The target is a putative sulfur carrier protein from the Terrabacteria group.

Target sequence: MARVLLPSALRPYADGAHELDIEGPTLRDVLDTLRTRSPALERRLRDERGTLRRYVNFYIDGDECRTLDGVDTPLSATTELMIIPAVAGG

Starting binder sequence: GEEEIARRKAAIIKKVDRLLRQKRVDVKEVFEVVAALRKLAAIDPENARELRMLARVLEKQVRKLKAKPSPRLNSYVKSILSEIKRHLQ

The two are predicted to dock like this:
């Protein structure tokens, strides 16, 4: 299971949880599982077409997923996925 | 104690606020935030794991920014700093 760390702004959509353990071999699979379990939370992360929201960054063991394979980035049982809202650029 | 934790949180927040006002973050000051988060984690066991994880992600991104400056990496660093501030408040 990947460990998913939630930013403070998203915790209300997960009953206050700071983190979730979610099964999935890729970021896409984790988000698909999340859609089933917490649709309101998943909607804050992807649009209806499954595209990642531009104002949300996904750090997979510290690397933002768009510098990797995006939603197809492989995850493992030791992976830490940190979700952080993006700020407007300076 | 709790007073020391509060004092260190306030100092980190002040430094983060300063960094967020910069167009391009001062890399040296970001590393100071990384170090301060790790020191805070050492005296705040309840939040230590989250603080260390935030420090790790921040450090990785600022090392990349230092090696090859870019607006995208600067934005990632600022986003992590903003989340650190929200975590400490």
């Amino acid at each position: 299971m990947a460990r998913v760390l939630l930013p403070s702004a998203l915790r209300p959509y997960a009953d206050g949880a700071h983190e979730l353990d979610i099964e999935g071999p890729t970021l896409r699979d984790v988000l698909d599982t999340l859609r089933t379990r917490s649709p309101a939370l998943e909607r804050r992360l992807r649009d209806e077409r499954g595209t990642l929201r531009r104002y949300v960054n996904f750090y997979i063991d510290g690397d933002e997923c768009r510098t990797l394979d995006g939603v197809d980035t492989p995850l493992s049982a030791t992976t830490e996925l940190m979700i952080i809202p993006a700020v407007a650029g300076g | 104690g709790e007073e020391e934790i509060a004092r260190r949180k306030a100092a980190i927040i002040k430094k983060v606020d300063r960094l967020l006002r910069q167009k391009r973050v001062d890399v040296k000051e970001v590393f100071e935030v990384v170090a301060a988060l790790r020191k805070l984690a050492a005296i705040d066991p309840e939040n230590a794991r989250e603080l260390r994880m935030l420090a790790r992600v921040l450090e990785k991104q600022v090392r990349k920014l230092k090696a090859k400056p870019s607006p995208r990496l600067n934005s990632y660093v600022k986003s992590i700093l903003s989340e650190i501030k929200r975590h400490l408040q």

Every structure and every effect on binding described here is a computed prediction, not a measurement.

## Step 1: Positions 56 and 61

Q: Is there any binding penalty from R56→H together with Q61→M, both in the binder's helix 3?

A: Yes, a penalty is predicted. R56 forms a salt bridge with target E80, whereas histidine only grazes target D61. Methionine at 61 still rests on target Y59 but lacks glutamine's hydrogen bond to the target's G62 backbone. Either polar loss could be responsible. The starting binder remains the parent sequence, the one on which changes are made.

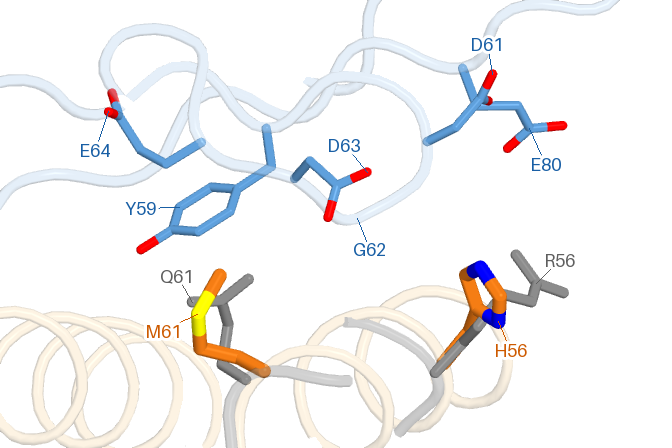
Q61→M and R56→H, with old side chains in gray, new ones in orange, and target Y59, D61, G62 and E80 in blue. Here and below, any dashes link polar atoms that lie close in one sampled model; the text goes by what most predictions agree on, which may be fewer bonds.

## Step 2: Positions 50 and 61

Q: Should we expect E50→H with Q61→V, in the same helix, to leave binding intact or alter it?

A: Alter it, for the better, according to the prediction. Position 50 gives up a salt bridge to target R11, but histidine lies against target L5 and H18 and hydrogen-bonds to the H18 backbone. Valine at 61 only brushes target Y59. Nearby, binder R49 takes over from R56 in pairing with target E80. Neither change can be credited alone, and both enter the parent sequence.

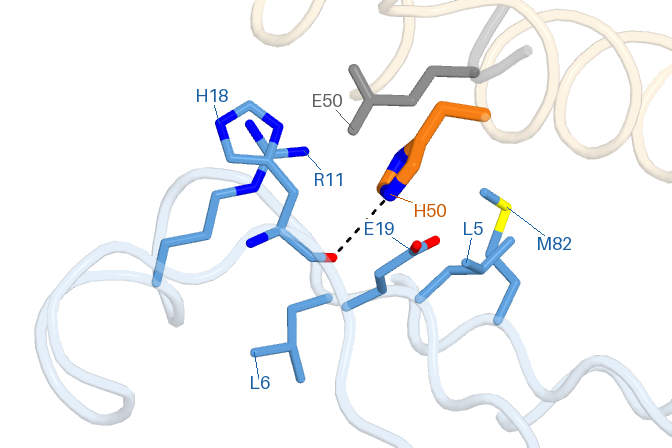
E50→H beside target L5, R11 and H18.

## Step 3: Positions 83 and 86

Q: What happens to affinity when E83→R and R86→Q are introduced into the binder's helix 4?

A: Predicted affinity falls sharply. E83 sits against target P7 and hydrogen-bonds to the S8 backbone; arginine turns instead to target I84, P85 and A86. Position 86 makes only glancing contact either way, so the likelier cause is losing a carboxylate suited to accepting that hydrogen bond.

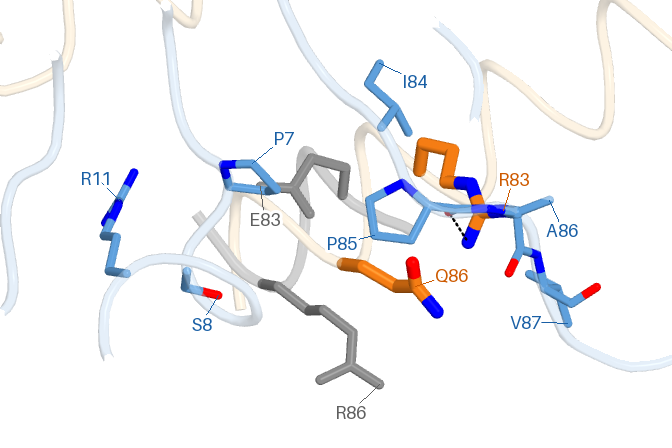
E83→R and R86→Q with target P7, S8, I84, P85 and A86.

## Step 4: Position 53

Q: How would binding shift if the binder took on M53→L in helix 3?

A: It is predicted to weaken greatly. Methionine nestles among target L5, D61, E80 and M82. The leucine variant cannot be placed reliably on the target, so its contacts are unknown. Both residues are hydrophobic, but a branched side chain may fit poorly where a flexible, unbranched one can thread in.

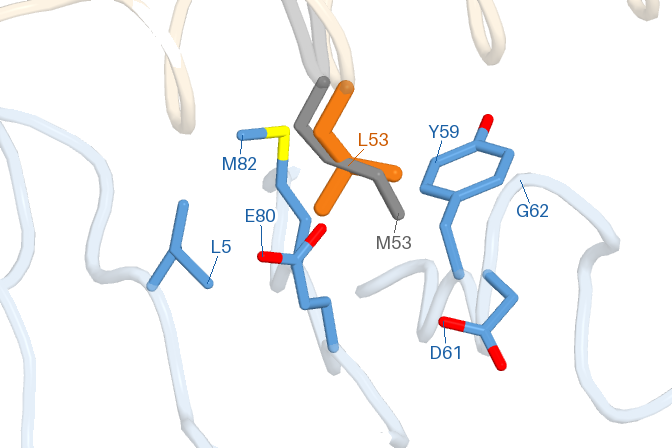
M53→L among target L5, D61, E80 and M82.

## Step 5: Positions 49 and 60

Q: Do R49→I and K60→Y, both in helix 3, bring about stronger binding than that of the parent sequence?

A: No, modelled binding is much weaker. R49 forms salt bridges with target E19 and E80, and K60 with target D63. No dependable bound arrangement emerges for the variant, plausibly because two positive charges facing acidic residues disappear at once.

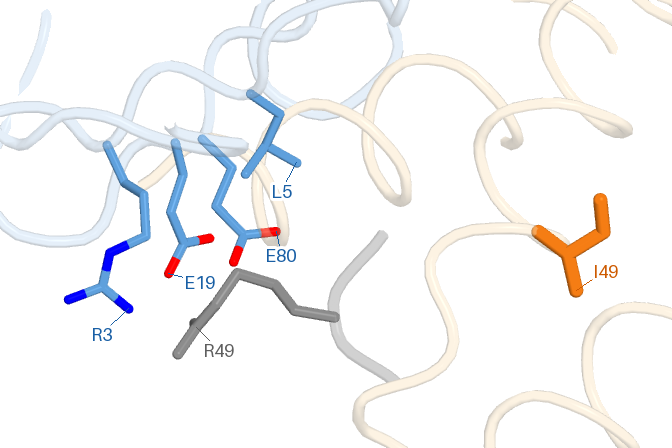
R49→I, laid onto the parent sequence's pose, near target R3, L5, E19 and E80.

## Step 6: Positions 60 and 86

Q: Does the variant with K60→Q and R86→G gain or lose affinity?

A: It loses a great deal of predicted affinity. K60 hydrogen-bonds to the target's D61 backbone, leans on G62 and pairs with D63; neutral glutamine merely skims all three. Position 86 hardly meets the target, although glycine could loosen helix 4, so both changes may contribute.

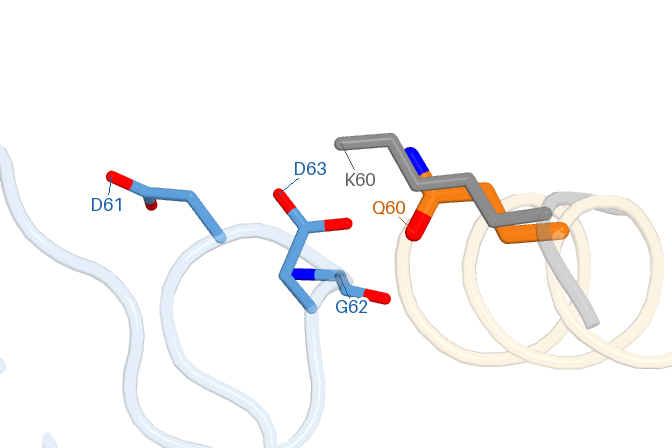
K60→Q at target D61, G62 and D63.

## Step 7: Positions 53 and 57

Q: Any binding penalty from M53→Q plus V57→A, a turn apart in helix 3?

A: Yes, a large computed penalty. Glutamine stays against target L5 and E80 and adds a hydrogen bond to E80, but loses target D61 and M82. Alanine still meets target Y59, with less bulk than valine. Thinner hydrophobic cover may be the cause, though the two effects cannot be separated.

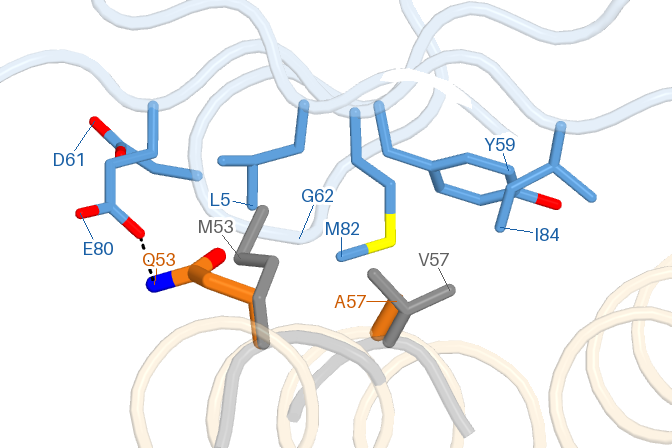
M53→Q and V57→A with target L5, Y59, E80 and M82.

## Step 8: Positions 50 and 83

Q: Should we expect binding to stay as it is with H50→F and E83→L?

A: No, it is predicted to worsen. Phenylalanine leaves target H18 for a nonpolar patch of L5, L6, P7, M82 and I84. Leucine rests on target I84, and the binder shifts on the target. The hydrogen bonds to the target's H18 and S8 backbones are gone, and the added hydrophobic contact apparently does not compensate.

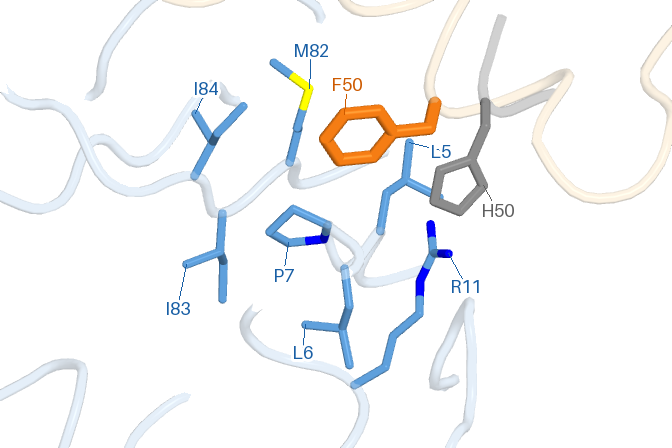
H50→F with target L5, L6, P7, M82 and I84.

## Step 9: Position 79

Q: What happens to affinity when S79→D is introduced into helix 4?

A: Computed affinity falls. Aspartate keeps serine's contact with target A86 and hydrogen bond to the V87 backbone, and even adds a bond to target N57. These local contacts do not explain the drop. Burying a charge may be costly, and farther off, binder R49 loses its salt bridge to target E80.

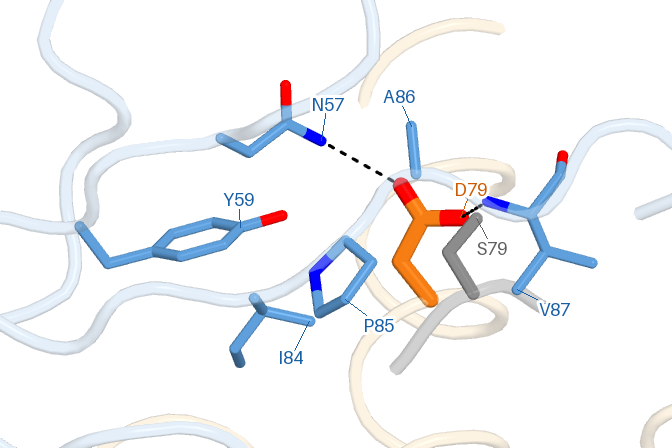
S79→D near target N57, A86 and V87.

## Step 10: Position 50

Q: How would binding shift with H50→V alone?

A: It would be expected to weaken severely. Valine still touches target H18, but it no longer reaches target L5 and its side chain cannot hydrogen-bond to the H18 backbone. A short, beta-branched residue seems ill suited to spanning this site, and it is also less comfortable in a helix.

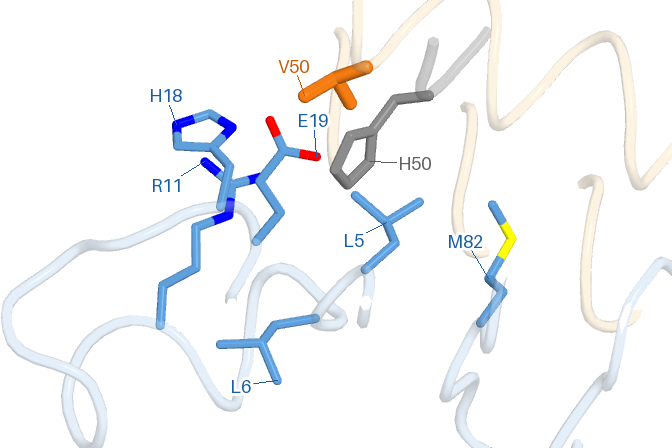
H50→V beside target L5 and H18.

## Step 11: Position 49

Q: Does R49→L give stronger binding than the parent sequence?

A: No, predicted binding weakens. Leucine lies against target R3, L5 and E80 and removes a positive charge from beside R3, but it forfeits the salt bridges to target E19 and E80. Those attractions appear to outweigh the repulsion that arginine has to tolerate.

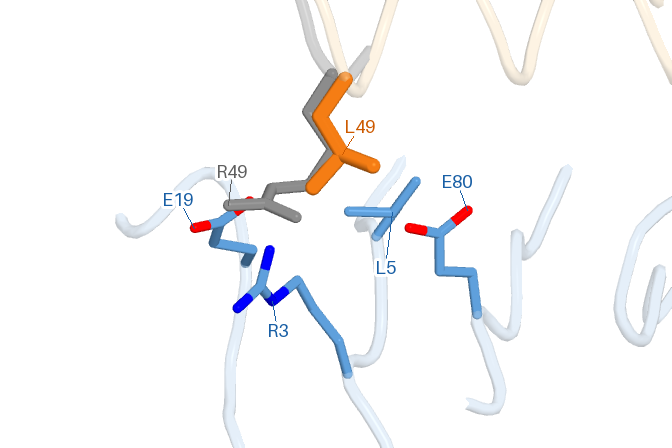
R49→L among target R3, L5, E19 and E80.

## Step 12: Positions 49 and 60

Q: With R49→K and K60→R, does the binder gain or lose affinity?

A: It loses heavily in the prediction, although both charges are preserved. Arginine at 60 reproduces lysine's contacts with target D61, G62 and D63. Lysine at 49 pairs with target E19 but not E80. That points toward position 49, where arginine's broad guanidinium group may be needed to span both acids.

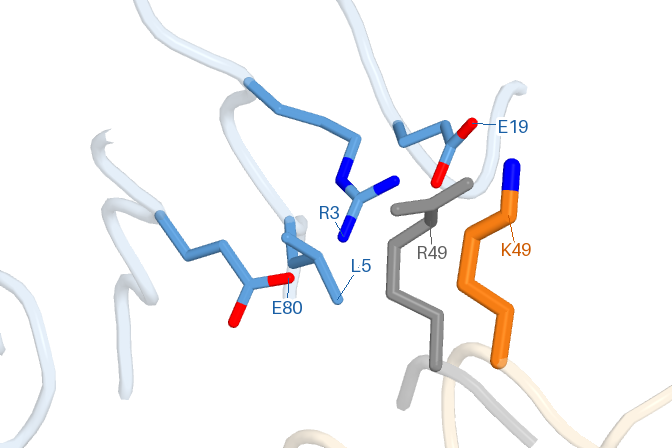
R49→K with target R3, E19 and E80.

## Step 13: Positions 53 and 82

Q: Is there a binding penalty for M53→E combined with S82→A?

A: None; the prediction is a gain. Glutamate, unbranched like methionine, keeps contact with target L5, E80 and M82, despite sharing E80's charge. Binder R56 gains a salt bridge to target D61, and binder V57 settles against target M82. Position 82 has no lasting target contact, though alanine may steady helix 4. The benefit may thus be indirect and could come from either change. Both join the parent sequence.

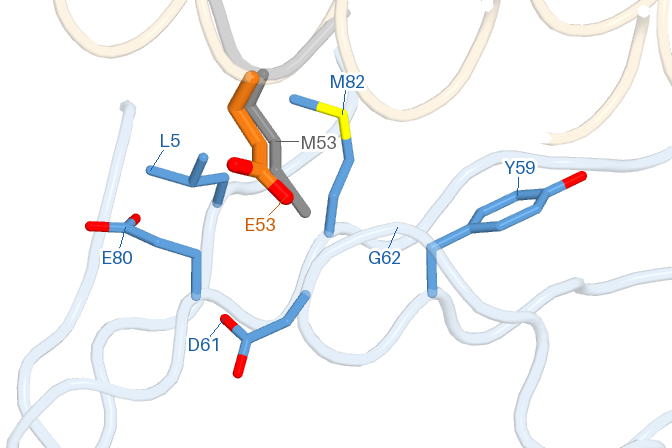
M53→E among target L5, D61, E80 and M82.

## Step 14: Position 76

Q: Should we expect Y76→M, in helix 4, to leave binding intact or alter it?

A: Alter it, with a predicted improvement. Tyrosine lies against target N57 and A86, whereas methionine reaches target Y59, E64 and G90, and binder S75 now meets target G89. The flexible chain may fit better between the target's Y59 strand and its glycine-rich tail. M76 is carried into the parent sequence.

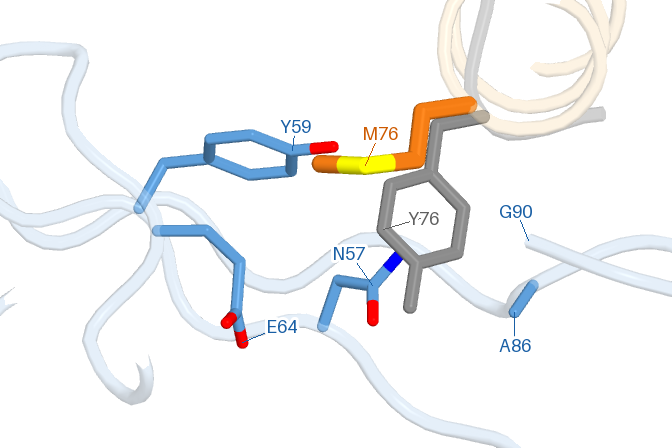
Y76→M with target N57, Y59, E64, A86 and G90.

## Step 15: Position 64

Q: What happens to affinity when helix 3 receives K64→A?

A: Predicted affinity holds about steady. Lysine only grazes target D63 and T67, and alanine makes no persistent contact, so there seems little to lose at this edge of the interface. The parent sequence keeps K64.

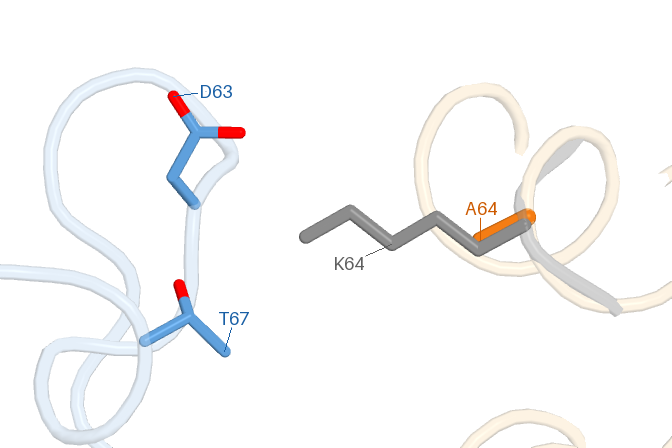
K64→A near target D63 and T67.

## Step 16: Position 50

Q: How would binding shift if the binder took on H50→Y?

A: It is predicted to shift very little. In the current parent sequence, histidine lies against target L5, H18 and M82. Tyrosine keeps L5 and M82, and trades the H18 contact for a hydrogen bond to the target's L6 backbone. Either ring with a polar group seems to serve, and H50 stays.

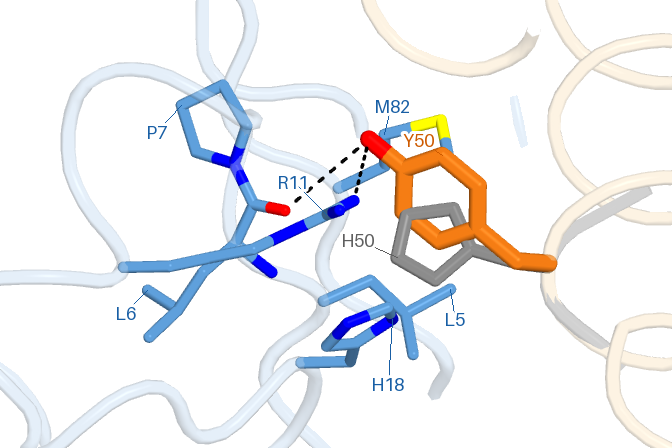
H50→Y beside target L5, L6, H18 and M82.

## Step 17: Positions 53 and 79

Q: Do E53→L and S79→D bring about stronger binding than that of the parent sequence?

A: No, computed binding is far weaker. E53 contacts target L5, E80 and M82, and S79 engages target A86 and V87, but the variant yields no trustworthy placement to compare. Each new residue is also unfavorable alone in an earlier parent sequence, leucine especially, so both may contribute.

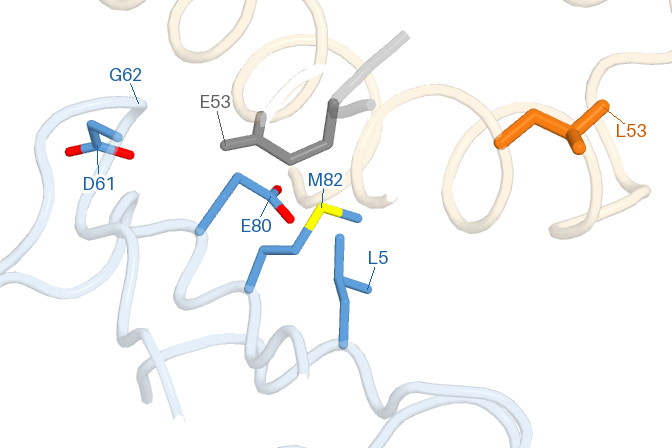
E53→L, laid onto the parent sequence's pose, with target L5, E80 and M82.

## Step 18: Positions 16 and 79

Q: Does the variant carrying V16→I and S79→N gain or lose affinity?

A: It loses predicted affinity. Position 16, in helix 1, has no stable target contact with either residue. Asparagine keeps serine's contacts with target A86 and V87, but binder S75 parts from target G89. Together with the aspartate result, this suggests that position 79 prefers a small side chain, although an internal effect of I16 is possible.

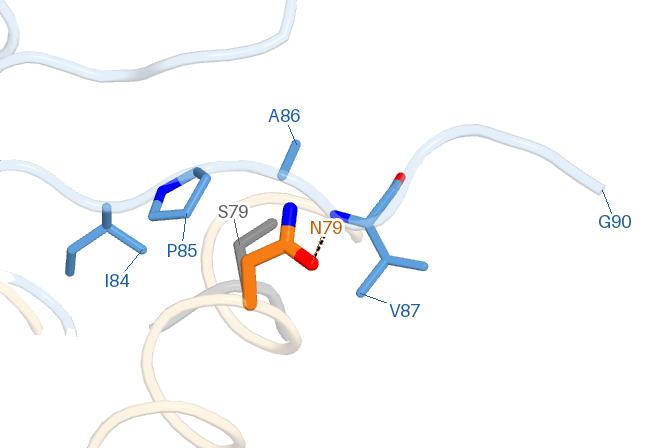
S79→N near target A86, V87 and G90.

## Step 19: Position 60

Q: Any binding penalty from K60→R on its own?

A: Essentially none is predicted, and no bonus either. Arginine loses the hydrogen bond to the target's D61 backbone but keeps the G62 contact and the D63 salt bridge, so the charge seems to matter most. This also supports R49→K as the cause in step 12, though the parent sequence differs. K60 is retained.

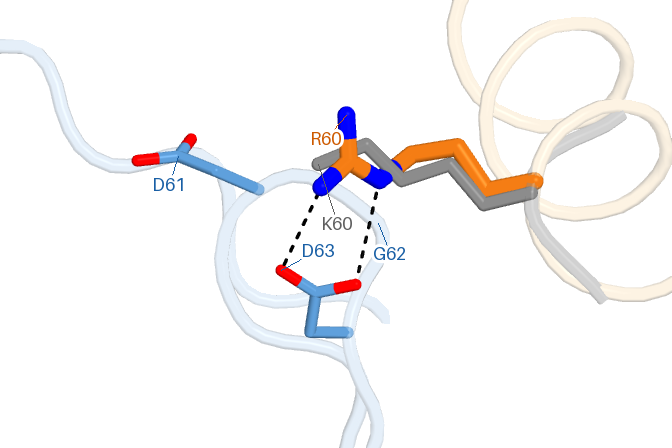
K60→R at target D61, G62 and D63.

## What this target wants

The best design in the series comes from step 14. It carries E50→H, M53→E, Q61→V, Y76→M and S82→A, and is predicted to bind far better than the starting binder.

Final binder sequence: GEEEIARRKAAIIKKVDRLLRQKRVDVKEVFEVVAALRKLAAIDPENARHLRELARVLEKVVRKLKAKPSPRLNSMVKSILAEIKRHLQ

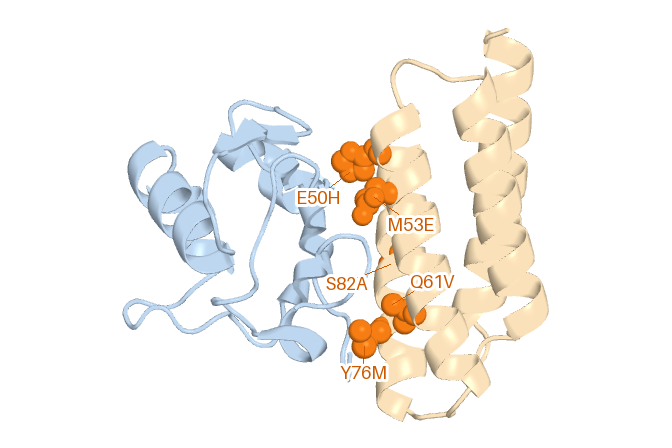
The whole final complex, with the target in pale blue, the binder in pale orange, and side chains that differ from the start as orange spheres.

The predictions favor a binder whose helices 3 and 4 cover target L5, Y59, M82 and I84, with charge pairs and backbone hydrogen bonds around them. On helix 3, they favor arginine at 49 to bridge target E19 and E80, histidine or tyrosine at 50, and a positive charge at 60 facing target D63. Position 53 suits unbranched glutamate or methionine against target L5 and M82. In the best design, binder R56 pairs with target D61, while binder L54, V57 and V61 supply hydrophobic cover.

On helix 4, they favor methionine over tyrosine at 76, a small serine at 79 beside the target's V87 backbone, and probably glutamate at 83 to hydrogen-bond with target S8. Binder I80 adds contact with target Y59 and I84.

The predictions argue against leucine at 49 or 53, valine at 50 and aspartate at 79. Paired changes also cast doubt on lysine at 49, a neutral residue at 60 and the loss of glutamate at 83. Keeping charge or hydrophobicity is not always enough here, since shape and reach appear to matter too.